User: The target is a DUF4259 domain-containing protein from Solirubrobacter.

Target sequence: MGAWGEGVLENDAALDWLGELEEQPQIQTVTFALSDAAGTDDYLAASAGCEALVAAELVAYALGRPPSEPEERLATLADELAGLREHANLAVRAVAIVADADHSELTDLWTEDGPNADWDAVLADLRSRLG

Starting minibinder: SLSLVEQAYEKLREMREALAELRELKASGASAAELSATPAYRRFRRAFREGWRLARAIKEGEGGGSREERMRNYEELTRRLTELRAARREVMQ

A model of the two together, with the target as the first chain:
Amino acid sequence: MGAWGEGVLENDAALDWLGELEEQPQIQTVTFALSDAAGTDDYLAASAGCEALVAAELVAYALGRPPSEPEERLATLADELAGLREHANLAVRAVAIVADADHSELTDLWTEDGPNADWDAVLADLRSRLG
Amino acid sequence: SLSLVEQAYEKLREMREALAELRELKASGASAAELSATPAYRRFRRAFREGWRLARAIKEGEGGGSREERMRNYEELTRRLTELRAARREVMQ
């Protein structure tokens, strides 16, 4: 997976998914990414984890809880897509799966060499803004 | 070069070998924190990730084969991966 940082949009999978969503804005694309992650019993692929985190960010934006430095593309989509805020509980469950290195390739990779404070901070910030 | 299925079974072997090492360290008194800092633990995690990548590639047809054959291999590999993960978690308790 091409990534240049721990931030939710600092990877190719997130940007590709976001671009596809921008071309065809549909809440189902967002809720599918969340439900795919939240329903994982086996092991969530890193790309699916990246998509779930962007989807969860959109929910946080729709709740009126963007990060301190909001991303304009996410703010625009959150305003455009009706119904996002109703999925806060689903987003919380999805992020919990992404955060679990035993069930999430993404977190497994970011913590491969031990604890990763930057990654922990990204997840903690998003989780605090979802609920 | 090895087929995707052969590569996936090689990852399962790597996981079993790493797991055996973790069991010996546990029997020698290593705590969960100590076990998670070992090269064996890192090797297990890396092989597990690659095993899943290979299983998905097989399911999607990257190594060829009929849909039925690909699904059969996928189901067998993911079952083994899940069993080895559970065994590793038990050692780490």

Advisor: Every structure and outcome here is a computational prediction, not a laboratory measurement.

User: The first step mutates the binder with A37R and R88F. Keep or toss, binding-wise?

Advisor: Toss; predicted binding worsens sharply. R88, on the binder's fourth helix, forms a salt bridge with D102 in a target loop, whereas the uncharged phenylalanine finds no lasting partner. Position 37, on the second helix, has no stable contact with the target before or after. The lost bridge is the visible change, but either mutation could be responsible. The starting design remains the current lead.

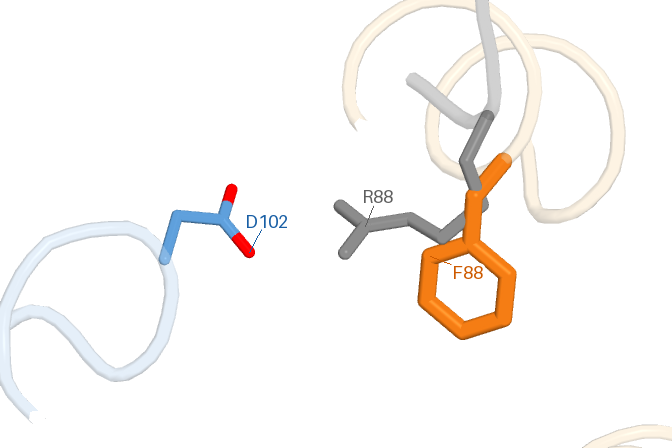
R88F beside target D102, with the old side chain in gray, the new one in orange and target residues in blue. In every panel, a dashed line is a polar contact in that particular model; the discussion ignores those that don't recur across predictions.

User: Is F48Q with R88W deleterious to binding?

Advisor: Yes, it is predicted to be severely deleterious. F48, on the binder's third helix, rests against target Y43, and R88 pairs with target D102. Glutamine removes an aromatic surface, while tryptophan replaces a charge with a bulky ring. The variant cannot be placed reliably on the target, so its contacts are unknown and neither mutation can be singled out.

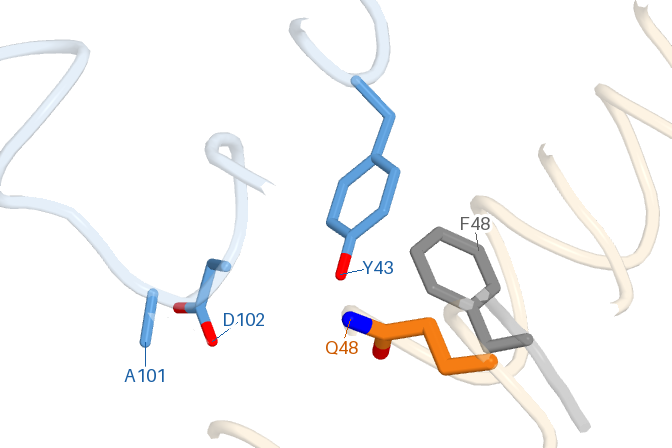
F48Q with target Y43, A101 and D102.

User: Is the effect of R49Y on affinity positive, negative or null?

Advisor: Strongly negative, by prediction. Binder R49, on the third helix, lies against target Y43, E105, D108 and L109 and forms salt bridges with D108 and E112. With tyrosine, no dependable bound arrangement emerges. A rigid, neutral ring probably cannot replace a long side chain that delivers positive charge to two acids.

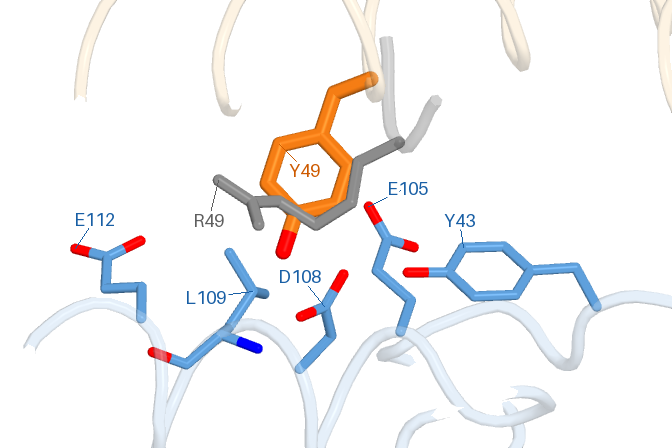
R49Y among target Y43, E105, D108, L109 and E112.

User: How does the variant with R45K and R85L compare with the current lead?

Advisor: Its predicted affinity falls far short. Binder R45, on the third helix, forms a salt bridge with target D108 and hydrogen bonds to T111 and the backbone of both residues. Lysine keeps only the salt bridge. On the binder's fourth helix, R85 hydrogen-bonds to the backbone of target D42 and D102, linking two loops. Leucine still touches D102, but its side chain cannot donate hydrogen bonds. Either loss could explain the drop.

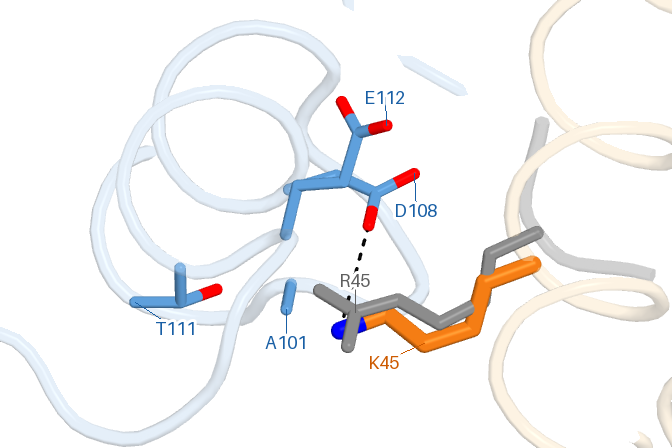
R45K near target D108, T111 and E112.

User: Is the R49T variant a stronger or weaker binder than the current lead?

Advisor: Much weaker, according to the prediction, which finds no trustworthy way to dock it. Threonine is short, neutral and less suited to a helix. It presumably can neither span the target surface that arginine covers, from Y43 to L109, nor pair with D108 and E112.

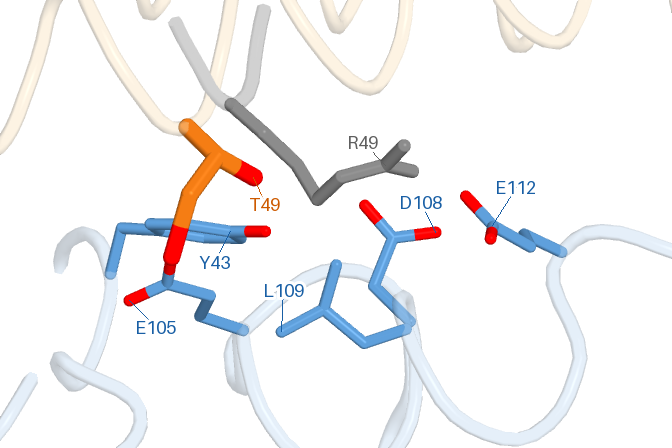
R49T facing target Y43, D108, L109 and E112.

User: Rank R85W against the current lead: which binds more strongly?

Advisor: The current lead is predicted to bind far more strongly. Arginine's guanidinium group has several hydrogen-bond donors, which suits the backbone of target D42 and D102. Tryptophan has one, fixed in a large ring, and probably fits poorly between those acidic loops. The variant's placement is too uncertain to show new contacts.

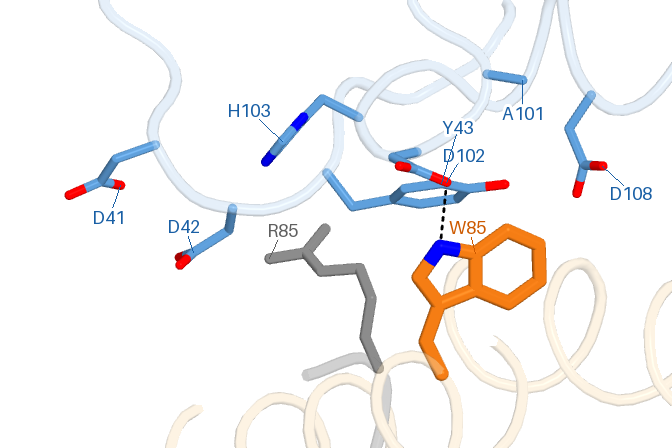
R85W near target D42, Y43, D102 and H103.

User: R49K: keep or toss?

Advisor: Toss; predicted binding worsens greatly, and the complex is no longer modelled with confidence. Lysine preserves the positive charge, so charge alone seems insufficient. Arginine's broad, flat tip may be what lets binder position 49 engage target D108 and E112 together while its stem lies along neighbouring residues.

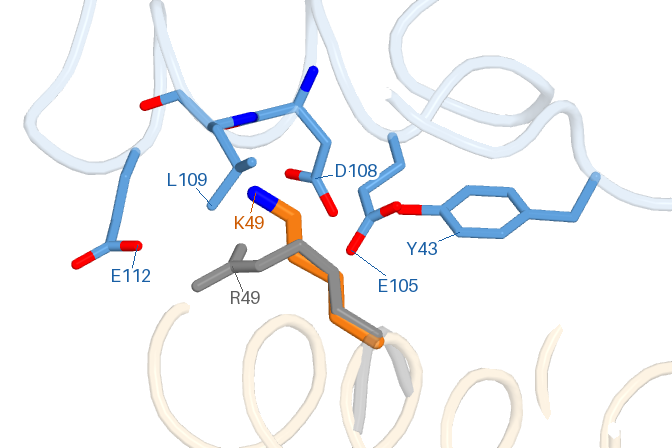
R49K, overlaid on the earlier design's pose, with target Y43, D108 and E112.

User: Is W52F with T82V deleterious to binding?

Advisor: No; it is predicted to be advantageous. At position 52 on the binder's third helix, phenylalanine packs against target D42 and Y43, as tryptophan does. On the fourth helix, T82 only grazes target D42, whereas valine, similar in shape but with a methyl replacing the hydroxyl, settles against it. A snugger fit around this loop may explain the gain, though the two mutations are not separated. Both carry forward into the new current lead.

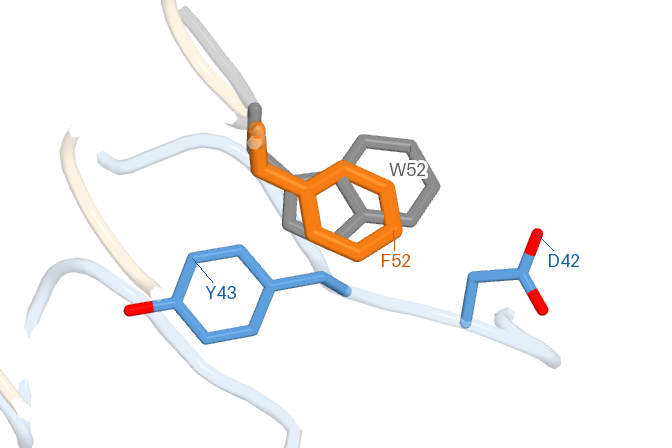
W52F against target D42 and Y43.

User: Is the effect of F48Y with R88G positive, negative or null?

Advisor: Predicted affinity takes a strongly negative turn, with no credible docked structure. Tyrosine adds a hydroxyl to the binder ring that meets target Y43, possibly where there is no room for it. Glycine gives up the salt bridge to target D102 and tends to destabilize helices. Either mutation could be the cause.

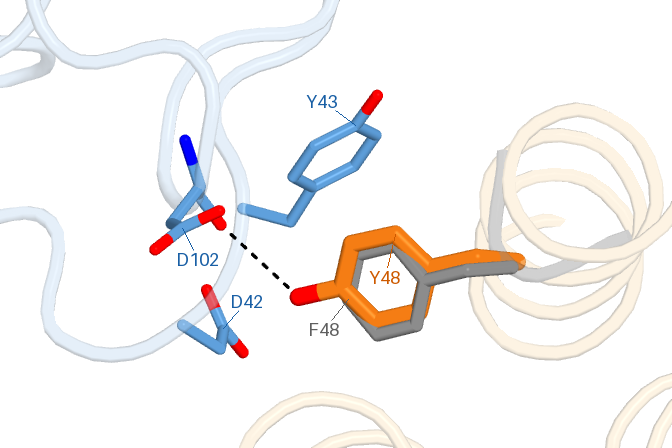
F48Y with target D42, Y43 and D102.

User: How does the variant with F48L and R85L compare with the current lead?

Advisor: It falls well below it in predicted affinity. Leucine at binder position 48 hardly reaches target Y43. L85 keeps contact with target D102 but loses H103 and both backbone hydrogen bonds. Elsewhere, binder R49 stops packing against target D108, while binder R45 and R89 gain hydrogen bonds to the target's T111 backbone and H103, respectively. Those gains apparently cannot offset weaker contacts at two positions.

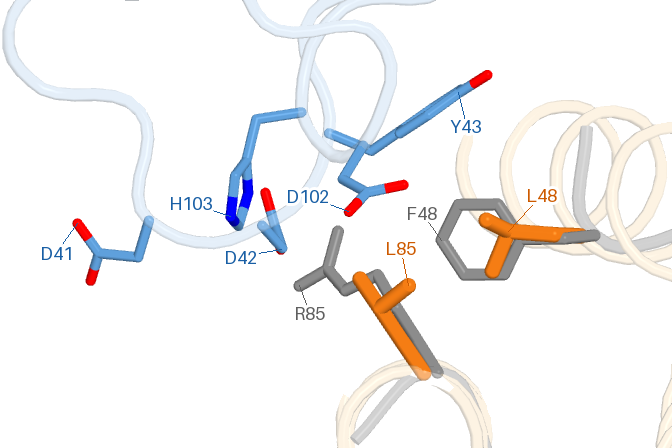
R85L and F48L near target D42, Y43, D102 and H103.

User: Is the R89I variant a stronger or weaker binder than the current lead?

Advisor: Stronger, by prediction. In the current lead, R89 on the binder's fourth helix forms a salt bridge with target D102. Isoleucine packs against that residue instead, and binder R45 gains a hydrogen bond to the backbone of target T111. With binder R85 and R88 already beside D102, a compact nonpolar neighbour may be more useful than another positive charge. R89I joins the current lead.

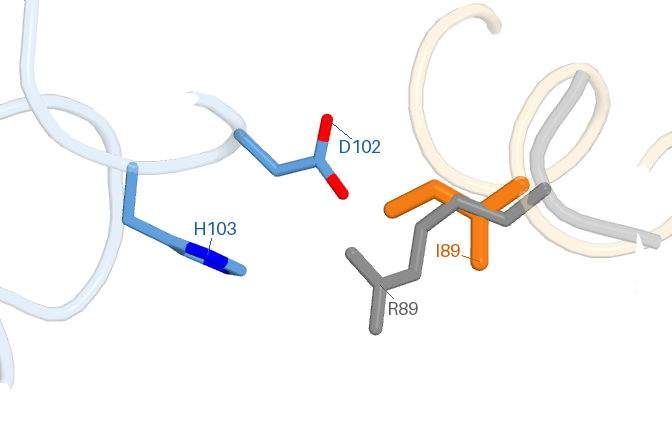
R89I beside target D102 and H103.

User: Rank E24R against the current lead: which binds more strongly?

Advisor: Neither; they look about equivalent in the prediction. Position 24 is on the binder's first helix, and neither glutamate nor arginine makes a lasting target contact there. Reversing a charge away from the interface seems to matter little, even with an acidic target. The current lead keeps E24.

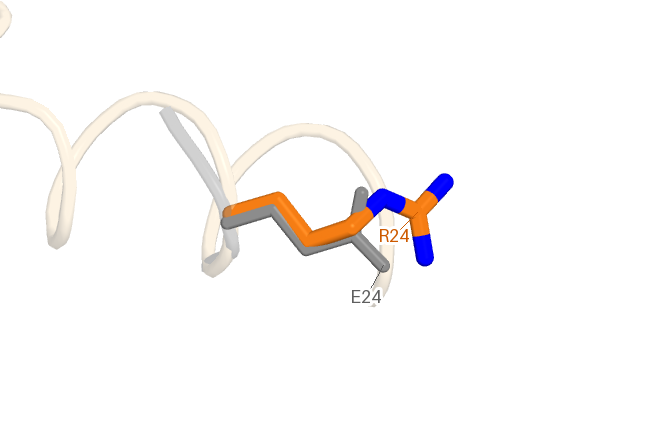
E24R, with no target residue close enough to be drawn.

User: F52M with R85Y: keep or toss?

Advisor: Toss; predicted binding deteriorates badly, and the binder has no reliable position on the target. Methionine replaces the flat ring against target D42 and Y43 with a flexible chain. Tyrosine replaces the arginine that touches target H103 and bonds to the backbone of D42 and D102. The result resembles that of R85W, although F52M may contribute too.

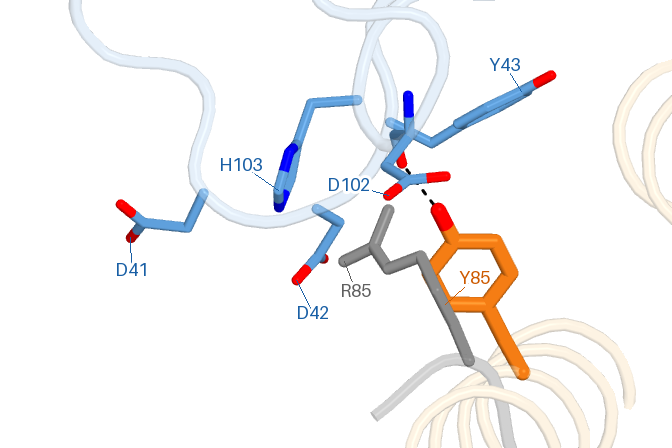
R85Y near target D42, Y43, D102 and H103.

User: Is F52I with R85K deleterious to binding?

Advisor: Yes, heavily so in the prediction. Binder I52 still touches target Y43 but loses D42. K85 keeps the hydrogen bonds to the backbone of target D42 and D102 but loses contact with H103. Binder R56 also loses its packing against target A45. Preserving those hydrogen bonds is not enough in this pair, which suggests that close packing around the loops also matters.

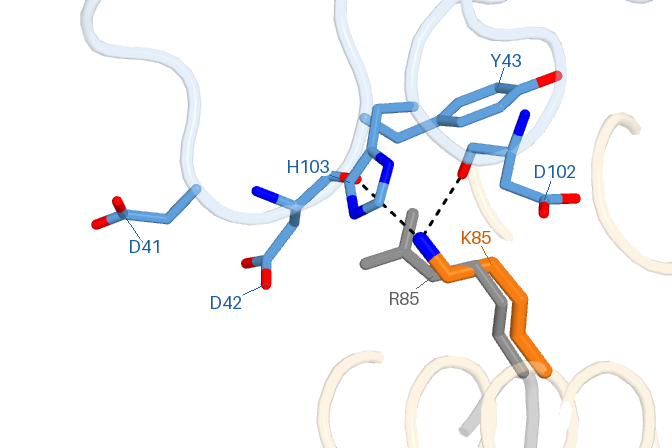
R85K near target D42, Y43, D102 and H103.

User: Is the effect of R88K on affinity positive, negative or null?

Advisor: Essentially null, as modelled. Lysine keeps the salt bridge that arginine makes with target D102. Unlike binder position 49, with its many partners, position 88 makes one simple contact, which probably explains why it tolerates the same swap. The current lead is unchanged.

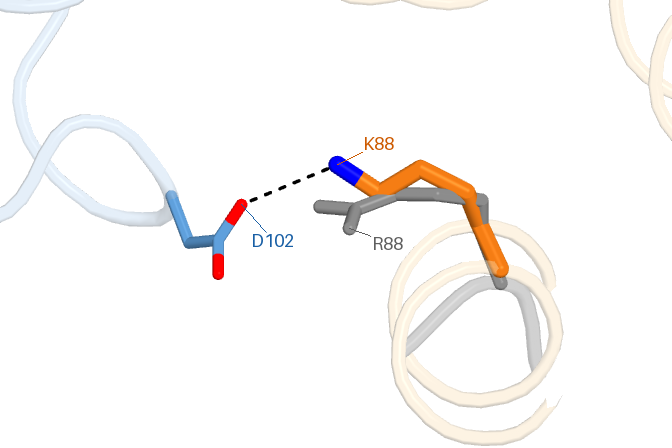
R88K beside target D102.

User: How does the variant with R42Y and R88N compare with the current lead?

Advisor: It outperforms the current lead in predicted affinity. Binder R42, on the third helix, only brushes target E112, while tyrosine packs against E112 and G114. Glycine has no side chain, so it can leave room for a ring to approach the loop's backbone. Binder R45 also gains packing against target D108. N88 has no lasting target contact, so the salt bridge to D102 is dispensable here, and its loss may not explain the earlier drops involving position 88. The tyrosine is a plausible source of the gain, but it is not tested alone. Both mutations enter the current lead.

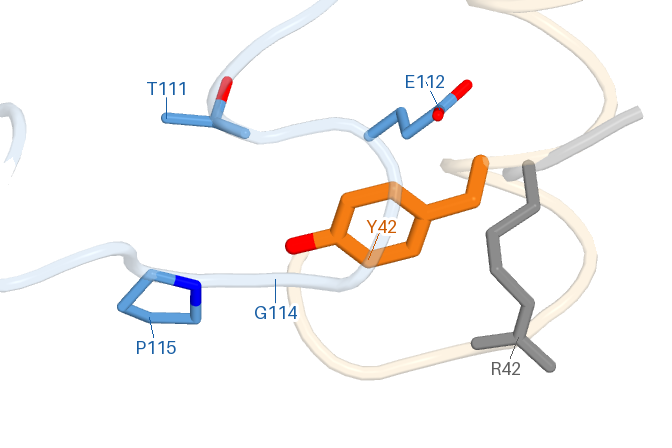
R42Y near target T111, E112, G114 and P115.

User: Is the variant with R45V and F52W a stronger or weaker binder than the current lead?

Advisor: Far weaker, the prediction indicates, with no convincing bound structure. Valine cannot reproduce binder R45's salt bridge to target D108 or its hydrogen bonds to D108 and T111. F52W restores the ring that sits against target D42 and Y43 in the starting design. That makes R45V the likelier cause, though tryptophan may fit less well alongside the later mutations.

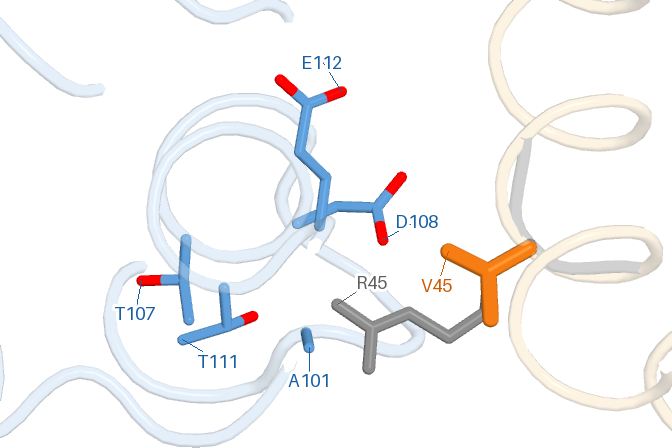
R45V, overlaid on the earlier design's pose, with target D108, T111 and E112.

User: Which design is best overall?

Advisor: The current lead, carrying R42Y, W52F, T82V, R88N and R89I. Its interface is modelled with confidence, and it is predicted to bind far better than the starting design.

Final sequence: SLSLVEQAYEKLREMREALAELRELKASGASAAELSATPAYYRFRRAFREGFRLARAIKEGEGGGSREERMRNYEELTRRLVELRAANIEVMQ

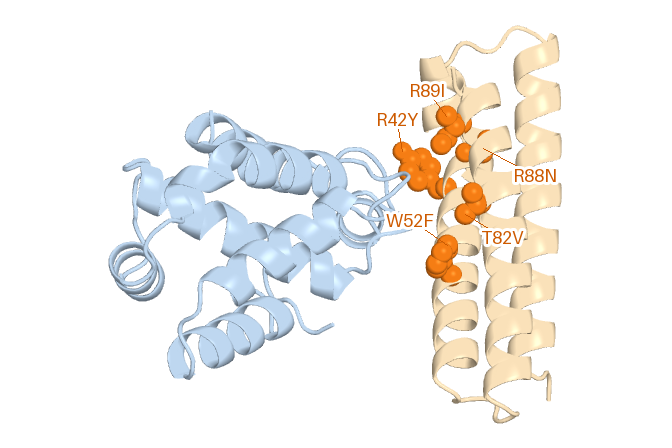
The final complex, with the target in pale blue, the binder in pale orange and side chains that differ from the start as orange spheres.

User: What does this target want from a binder?

Advisor: The predictions favor three arginines on the binder: R49 reaching target D108 and E112, R45 bonding to target D108 and T111, and R85 linking the backbone of target D42 and D102. The evidence is most direct for R49 and R85, where single mutations sharply reduce predicted binding. R45 changes only alongside other mutations.

Around these, the predictions favor close packing. Binder F48 and F52 cover target Y43, whose backbone takes a hydrogen bond from binder R56. Binder F52 and V82 meet target D42, binder I89 rests on target D102, and binder Y42 lies against target E112 and G114. Of these, only I89 is shown to help on its own.

Avoid replacing the three arginines, even with lysine, and be wary of changing F48 or removing the ring at binder position 52. Position 88 accepts lysine or, alongside Y42, asparagine, while the variants with an aromatic residue or glycine there fare badly, each with a second mutation. The predictions reward positive charge where it makes several well-placed contacts, and aromatic or nonpolar side chains against the surrounding loops.